Designing a minibinder for a Hyunsoonleella lipocalin family protein

Target, a lipocalin family protein from Hyunsoonleella: MKKLFLIFSVLALTFSSCGEDDGGGGGDTSGGSDPLVGTWKLISGSINGSLVVLDACQKMETIIVSSNGTFTSESFDDNGSGGCDSDGVDNGRWENVGGGSYKITSEIGTPDEDEFTAPFAFSGNTFSVTVMDDGDTVVQVFQKQ

Starting binder: MEIRVRKRGDEVIVEIDGVRIEGEISPRPKYVEFELPSGRIVRRRILKNPSRYFAYLIAALAQ

Co-folded model of the target and the binder:
């Protein structure tokens, strides 16, 4: 059994981009979309500090995160003939559990359904997620499209 | 260290510094089975955490 570990750090540094009409109470509109919402592609990954060489098809992996707490994920593999084949689209759910961590439920409605909670770090137009699995540390970086 | 993962249908190959570790994926629930260089057989459930390419690596790194 493998678990993700969360480092709780309550950081209340949030800015809303708009929504203020009165100018009295500050422009905090926390009802805006979560920073995870968007379309993201896998750009890099490592295991135990060693980079994994991703091929062009693996870099097509796409996660579409929706504000309603759902996401889809599609992976691709080299087909041996110069193209990439989809490995199918999976459905999932996500929840911001605070402190920089998200609860992710993957492959919902299938025998491979699984749940984990992990820290996500946002930087520029990327996020990284760190997964600790059976003594191995995996870091994956996705870029917003 | 150079690490690569390839999948062709149900065959998966992990290469670590040129050493090939070959495995086969069984469908639903998904498992990968690797024959390690020692001859030992490792069978591991494939869970998407968050990308299955890395689940294959973790399985191939098993002792």
């Amino acid at each position: 059994m493998k678990k993700l570990f969360l480092i709780f750090s309550v950081l209340a540094l949030t800015f809303s981009s708009c929504g203020e009409d009165d100018g009295g109470g500050g422009g905090d509109t926390s009802g805006g979309s979560d920073p995870l919402v968007g379309t993201w592609k896998l750009i890099s990954g490592s295991i135990n500090g060693s980079l994994v060489v991703l091929d062009a098809c693996q870099k097509m992996e796409t996660i579409i995160v929706s504000s309603n707490g759902t996401f889809t994920s599609e992976s691709f593999d080299d087909n041996g003939s110069g193209g990439c084949d989809s490995d199918g689209v999976d459905n999932g759910r996500w929840e911001n559990v605070g402190g920089g961590s998200y609860k992710i439920t993957s492959e919902i409605g299938t025998p491979d359904e699984d749940e984990f909670t992990a820290p996500f770090a946002f930087s520029g137009n990327t996020f990284s997620v760190t997964v600790m699995d059976d003594g191995d540390t995996v870091v994956q970086v996705f870029q917003k499209q | 260290m150079e690490i690569r993962v390839r999948k062709r249908g149900d065959e998966v190959i992990v290469e670590i510094d040129g050493v090939r570790i070959e495995g086969e994926i069984s469908p639903r629930p998904k498992y990968v089975e690797f024959e390690l260089p020692s001859g030992r057989i490792v069978r591991r459930r494939i869970l998407k955490n968050p990308s299955r390419y890395f689940a294959y690596l973790i399985a191939a790194l098993a002792q």

All structures and binding effects here come from computer prediction, not laboratory measurement.

Problem: Is predicted binding lost with leucine in place of the binder's Met1?

Solution: No, it is preserved. Terminal methionine only grazes the target's Ser50 and Leu51, and leucine, similarly hydrophobic, rests on Ser50. The start remains the working design, which only an improvement replaces.

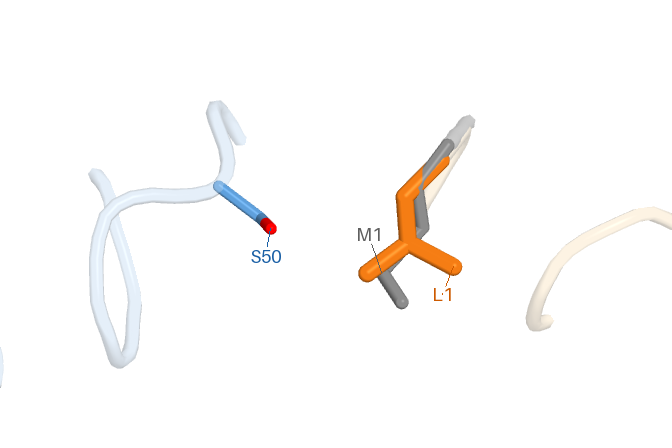
Leucine in place of Met1 beside target Ser50, with the old side chain gray, the new orange and target residues blue. Only one of the repeated predictions is pictured each time, with dashes for its possible hydrogen bonds; the text goes by what most predictions agree on, which may be fewer bonds.

Problem: Does modelled binding survive aspartates in place of loop Pro50 and helical Tyr53?

Solution: No, it weakens sharply, leaving no reliable pose. Proline meets the target's Val131 and Gln140, while tyrosine lies against Gln58 and hydrogen-bonds to Phe76's backbone. Burying charge at either site is probably costly.

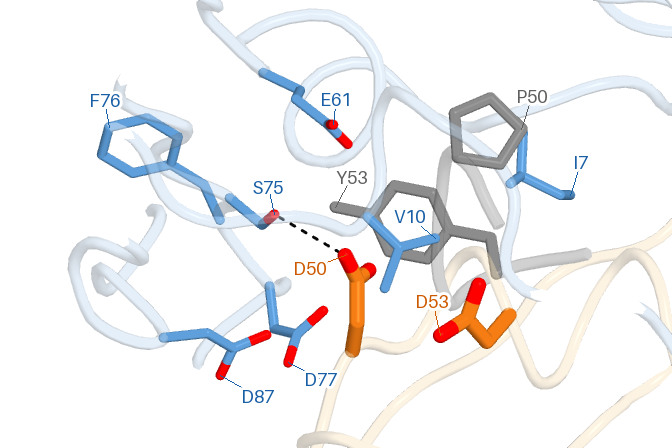
Aspartates in place of Pro50 and Tyr53, with target Glu61, Phe76 and Asp77.

Problem: Could tryptophan in place of Leu57 and leucine in place of Ile58 boost predicted affinity?

Solution: No, they likely reduce it. These helix positions originally touch the target's Ile47, Asp133 and Val138. Tryptophan reaches further, to Gly45 and Val52, but the binder shifts and loses salt bridges, perhaps to accommodate the bulk.

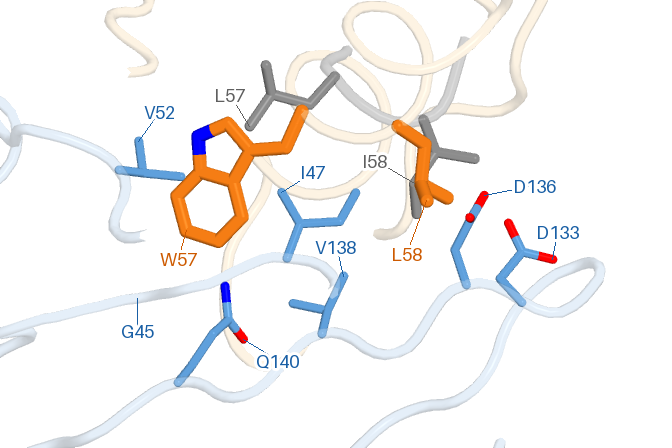
Tryptophan in place of Leu57 and leucine in place of Ile58, with target Ile47, Val52 and Val138.

Problem: Is predicted binding lost with glutamate in place of loop Lys48 and tyrosine in place of helical Leu57?

Solution: Yes, it declines, and the pose becomes uncertain. Lysine lies against the target's Glu107, which could repel glutamate. Tyrosine may also be too large for leucine's place against Ile47.

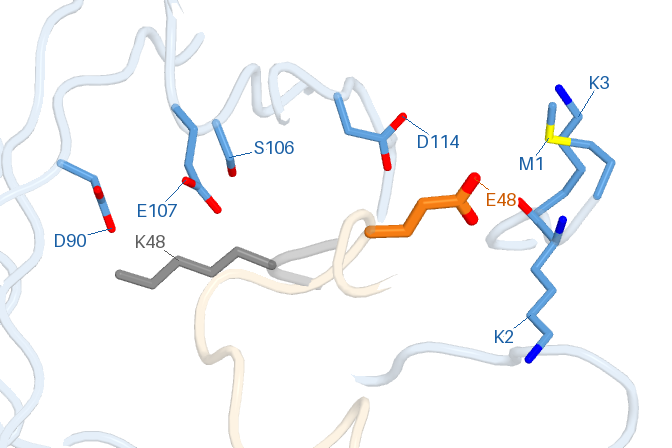
Glutamate in place of Lys48, overlaid on the earlier pose, with target Glu107 and Asp114.

Problem: Does modelled binding survive glutamate in place of loop Pro29 and tyrosine in place of strand Arg44?

Solution: No, it falls steeply, with no dependable pose. Proline skims the target's Pro111 and Asp112, and arginine pairs with Asp133 and Asp134. Both mutations make the binder more negative, which probably suits this acidic surface poorly.

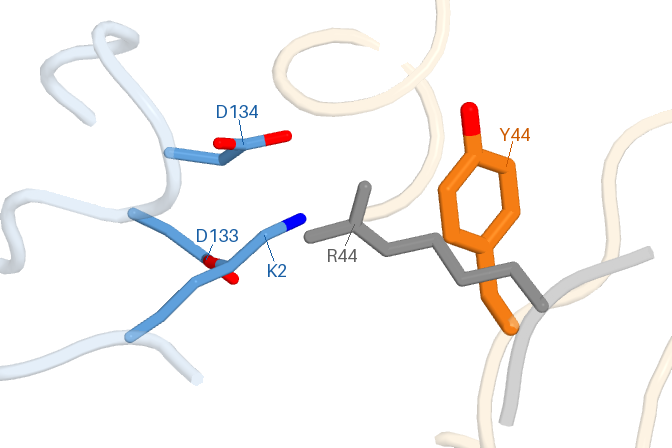
Tyrosine in place of Arg44, overlaid on the earlier pose, with target Asp133 and Asp134.

Problem: Could alanine in place of loop Ser51 boost predicted affinity?

Solution: No, it likely reduces it. Serine hydrogen-bonds to the target's Glu61, whereas alanine merely brushes Gln140. The binder shifts, suggesting that the hydroxyl helps position it.

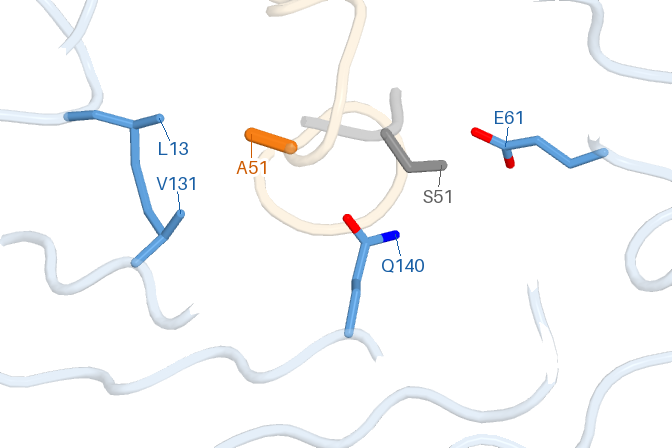
Alanine in place of Ser51, with target Glu61 and Gln140.

Problem: Is predicted binding lost with aspartate in place of helical Phe54?

Solution: Yes, it drops sharply, and no convincing pose emerges. The ring covers the target's Gly45, Ser46, Val52, Val138 and Gln140. A short, charged side chain presumably cannot fill this largely nonpolar patch.

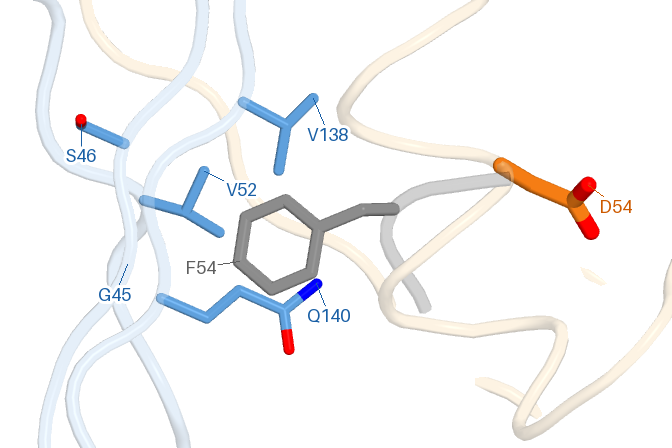
Aspartate in place of Phe54, overlaid on the earlier pose, with target Gly45, Val52 and Val138.

Problem: Does modelled binding survive glutamate in place of Val5, in the first strand?

Solution: No, it weakens, and the placement is doubtful. Valine bonds to the target's Gln58 through its backbone, which glutamate could also do, so the contacts leave the loss unexplained.

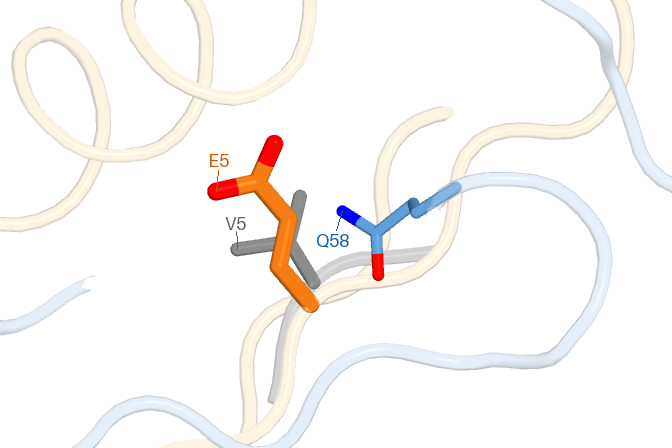
Glutamate in place of Val5, with target Gln58.

Problem: Could leucine in place of loop Lys30 and isoleucine in place of strand Arg44 boost predicted affinity?

Solution: No, they likely reduce it greatly, leaving no trustworthy pose. Lysine contacts the target's Asp112, and arginine pairs with Asp133 and Asp134. Removing positive charge beside these acids is a plausible cause.

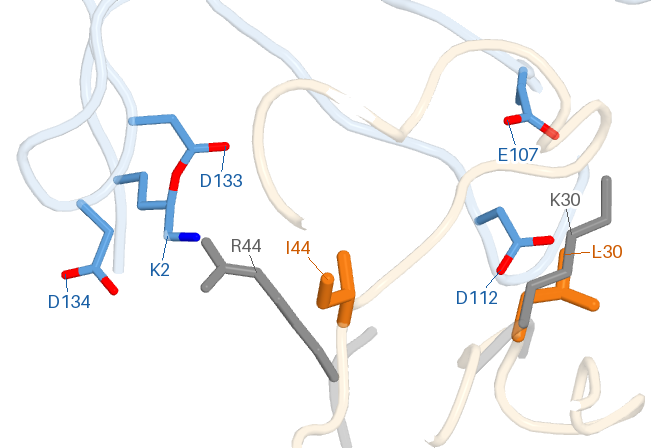
Leucine in place of Lys30 and isoleucine in place of Arg44, overlaid on the earlier pose, with target Asp112, Asp133 and Asp134.

Problem: Is predicted binding lost with proline in place of Leu47 and methionine in place of Pro50, both in one loop?

Solution: No, it rises greatly. Position 47 moves from the target's Asp114 to Asp133, while position 50 keeps Val131 and trades Gln140 for the hydrophobic Val138. The binder's Asn49 now meets Val131, and Arg45 and Lys48 gain salt bridges to Asp133 and Asp112, although Arg44 loses its bridge to Asp133. The loop seems to fit better, but neither mutation can be credited alone. This candidate becomes the working design.

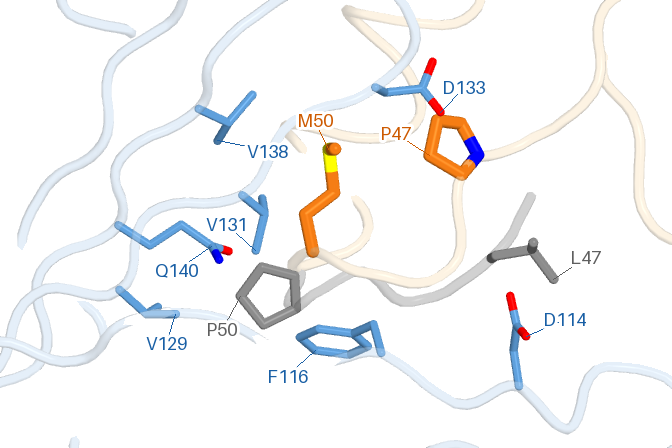
Proline in place of Leu47 and methionine in place of Pro50, with target Val131, Asp133 and Val138.

Problem: Does modelled binding survive aspartate in place of loop Asn49?

Solution: No, it weakens. Both residues touch the target's Phe116 and Val131, but aspartate lacks the amide to donate a hydrogen bond to Met132's backbone, and it brings negative charge near Asp133.

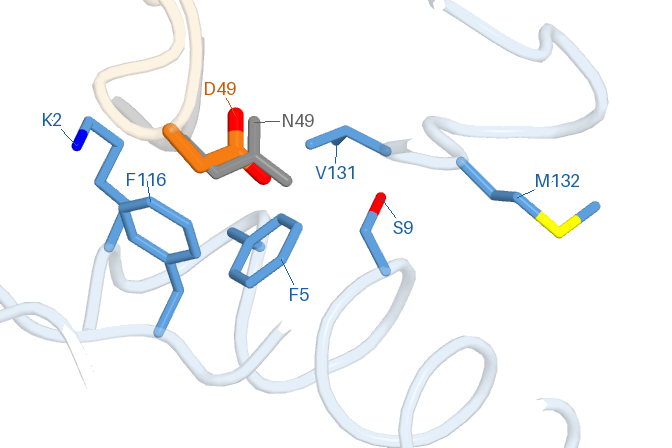
Aspartate in place of Asn49, with target Phe116, Val131 and Met132.

Problem: Could proline in place of loop Arg28 and phenylalanine in place of helical Tyr53 boost predicted affinity?

Solution: No, they likely reduce it. Proline gives up arginine's contact with the target's Pro111 and salt bridge to Asp112. Phenylalanine keeps Gln58 but loses Leu42, Glu61 and the hydroxyl's bond to Phe76's backbone. Either change could be responsible.

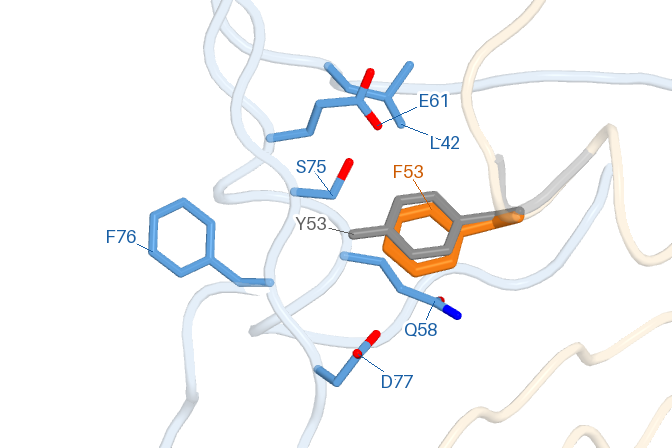
Phenylalanine in place of Tyr53, with target Leu42, Gln58, Glu61 and Phe76.

Problem: Is predicted binding lost with glutamate in place of Val5 in the current working design?

Solution: Yes, heavily. Glutamate keeps the backbone bond to the target's Gln58 and even adds another, yet the binder's Lys7, Lys30 and Ser51 lose contacts. Added negative charge may explain why both backgrounds suffer.

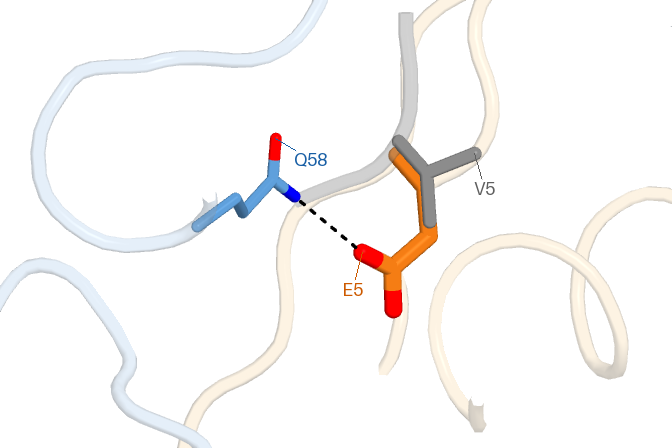
Glutamate in place of Val5, with target Gln58.

Problem: Does modelled binding survive glutamine in place of strand Arg4 and lysine in place of helical Arg52?

Solution: No, it weakens. Glutamine retains contact with the target's Val53. Lysine keeps bonds to Ser75 and Asp87 but exchanges Asp90 for Asp77. Arginine's broader charged group may suit this cluster better, though the mutations are not tested separately.

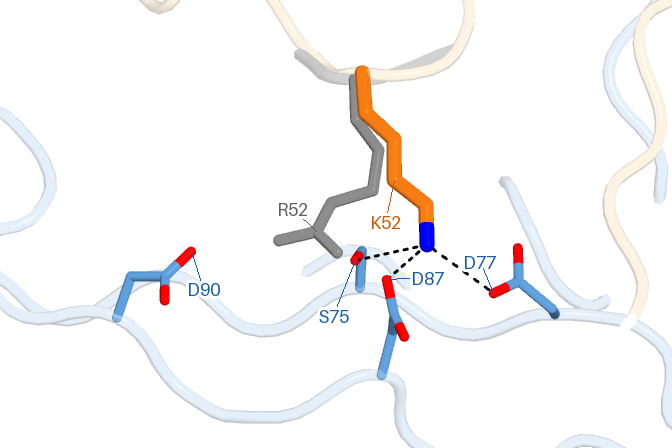
Lysine in place of Arg52, with target Ser75, Asp77, Asp87 and Asp90.

Problem: Could phenylalanine in place of loop Asn49 boost predicted affinity?

Solution: No, it likely reduces it greatly. The ring reaches the target's Val131, Asp133 and Val138 but abandons Phe116 and the Met132 backbone bond, and the binder's Lys48 loses its salt bridge. Nonpolar bulk apparently cannot replace the amide.

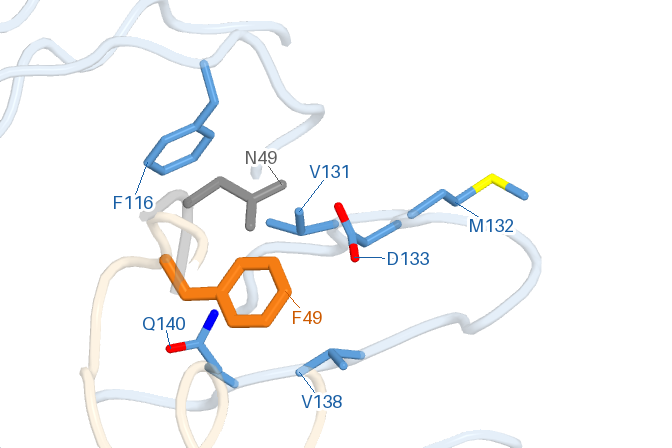
Phenylalanine in place of Asn49, with target Phe116, Val131, Met132 and Val138.

Problem: Is predicted binding lost with tyrosine in place of Lys7, in the first strand?

Solution: Yes, it declines steeply. Lysine forms salt bridges with the target's Asp77 and Asp87. Tyrosine still touches Asp77 and hydrogen-bonds to Asp87, so the missing charge probably matters most.

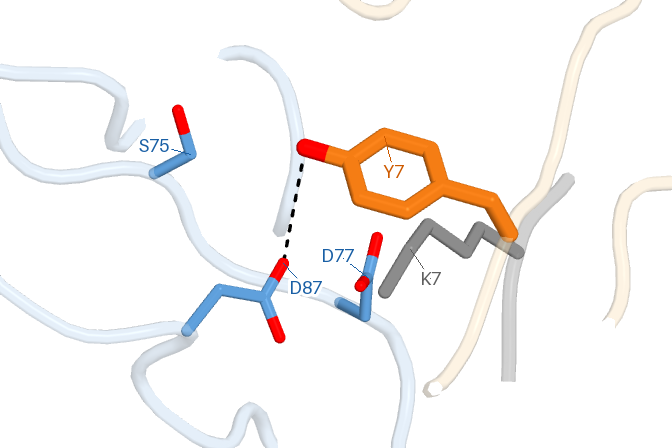
Tyrosine in place of Lys7, with target Asp77 and Asp87.

Problem: Does modelled binding survive alanine in place of Glu2, near the binder's amino terminus?

Solution: Yes, and it improves. Glutamate hardly reaches the target's Val53, and alanine has no lasting contact. Elsewhere, the binder's Lys30 trades its backbone bond to Asp112 for a salt bridge, and Leu57 gains Val52. Shedding negative charge near an acidic target may help. This candidate becomes the working design.

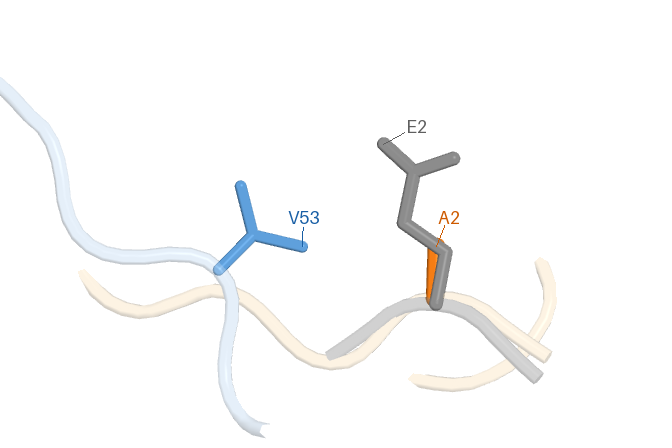
Alanine in place of Glu2, with target Val53.

Problem: Could lysine in place of loop Asn49 and tyrosine in place of helical Phe54 boost predicted affinity?

Solution: No, they likely reduce it greatly. Tyrosine keeps the ring's contacts and adds a bond to the target's Gly45 backbone. Lysine retains only Phe116, losing Val131 and Met132. Every Asn49 replacement loses the Met132 bond, making it a suspect, though tyrosine may contribute.

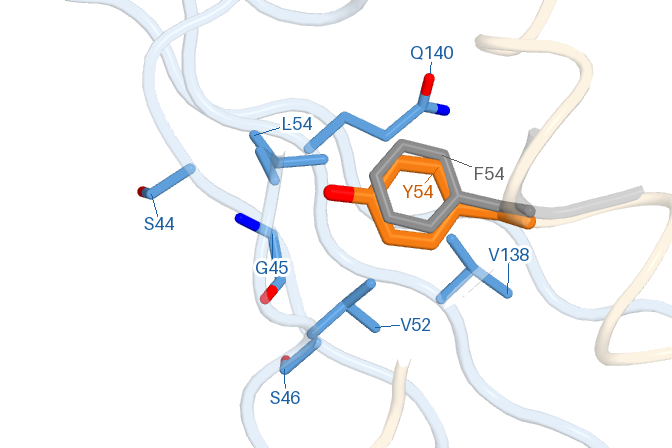
Tyrosine in place of Phe54, with target Gly45, Val52 and Val138.

The best design carries alanine in place of Glu2, proline in place of Leu47 and methionine in place of Pro50. It is predicted to bind far better than the start, with a confidently modelled interface.

Final binder: MAIRVRKRGDEVIVEIDGVRIEGEISPRPKYVEFELPSGRIVRRRIPKNMSRYFAYLIAALAQ

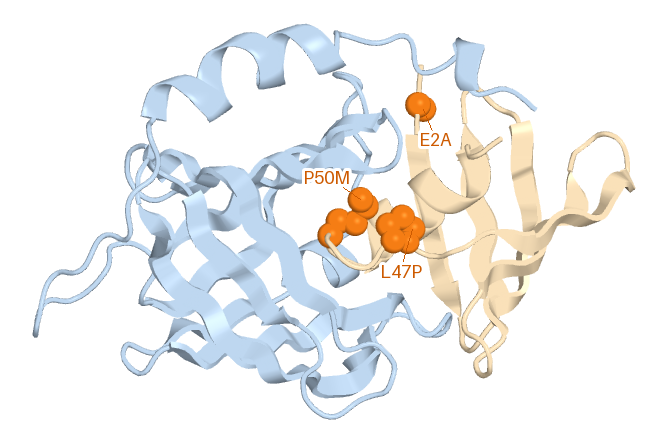
The final complex, with the target pale blue, the binder pale orange and the changed side chains as orange spheres.

The predictions favor a binder with a hydrophobic center: Met50, Phe54, Leu57 and Ile58 covering the target's Ile47, Val52, Val131 and Val138, with Pro47 accompanying Met50. Around it, they favor precise hydrogen bonding, from the binder's Asn49 to Met132, Ser51 to Glu61 and Tyr53 to Phe76, while the backbone of its first strand holds Val53 and Gln58. They also favor positive side chains facing the target's acids: Lys7 at Asp77 and Asp87, Arg52 at Asp87 and Asp90, and Lys30 and Arg45 at Asp112 and Asp133. They disfavor adding acidic residues, removing those positive charges or replacing Asn49, and possibly placing large aromatics at position 57.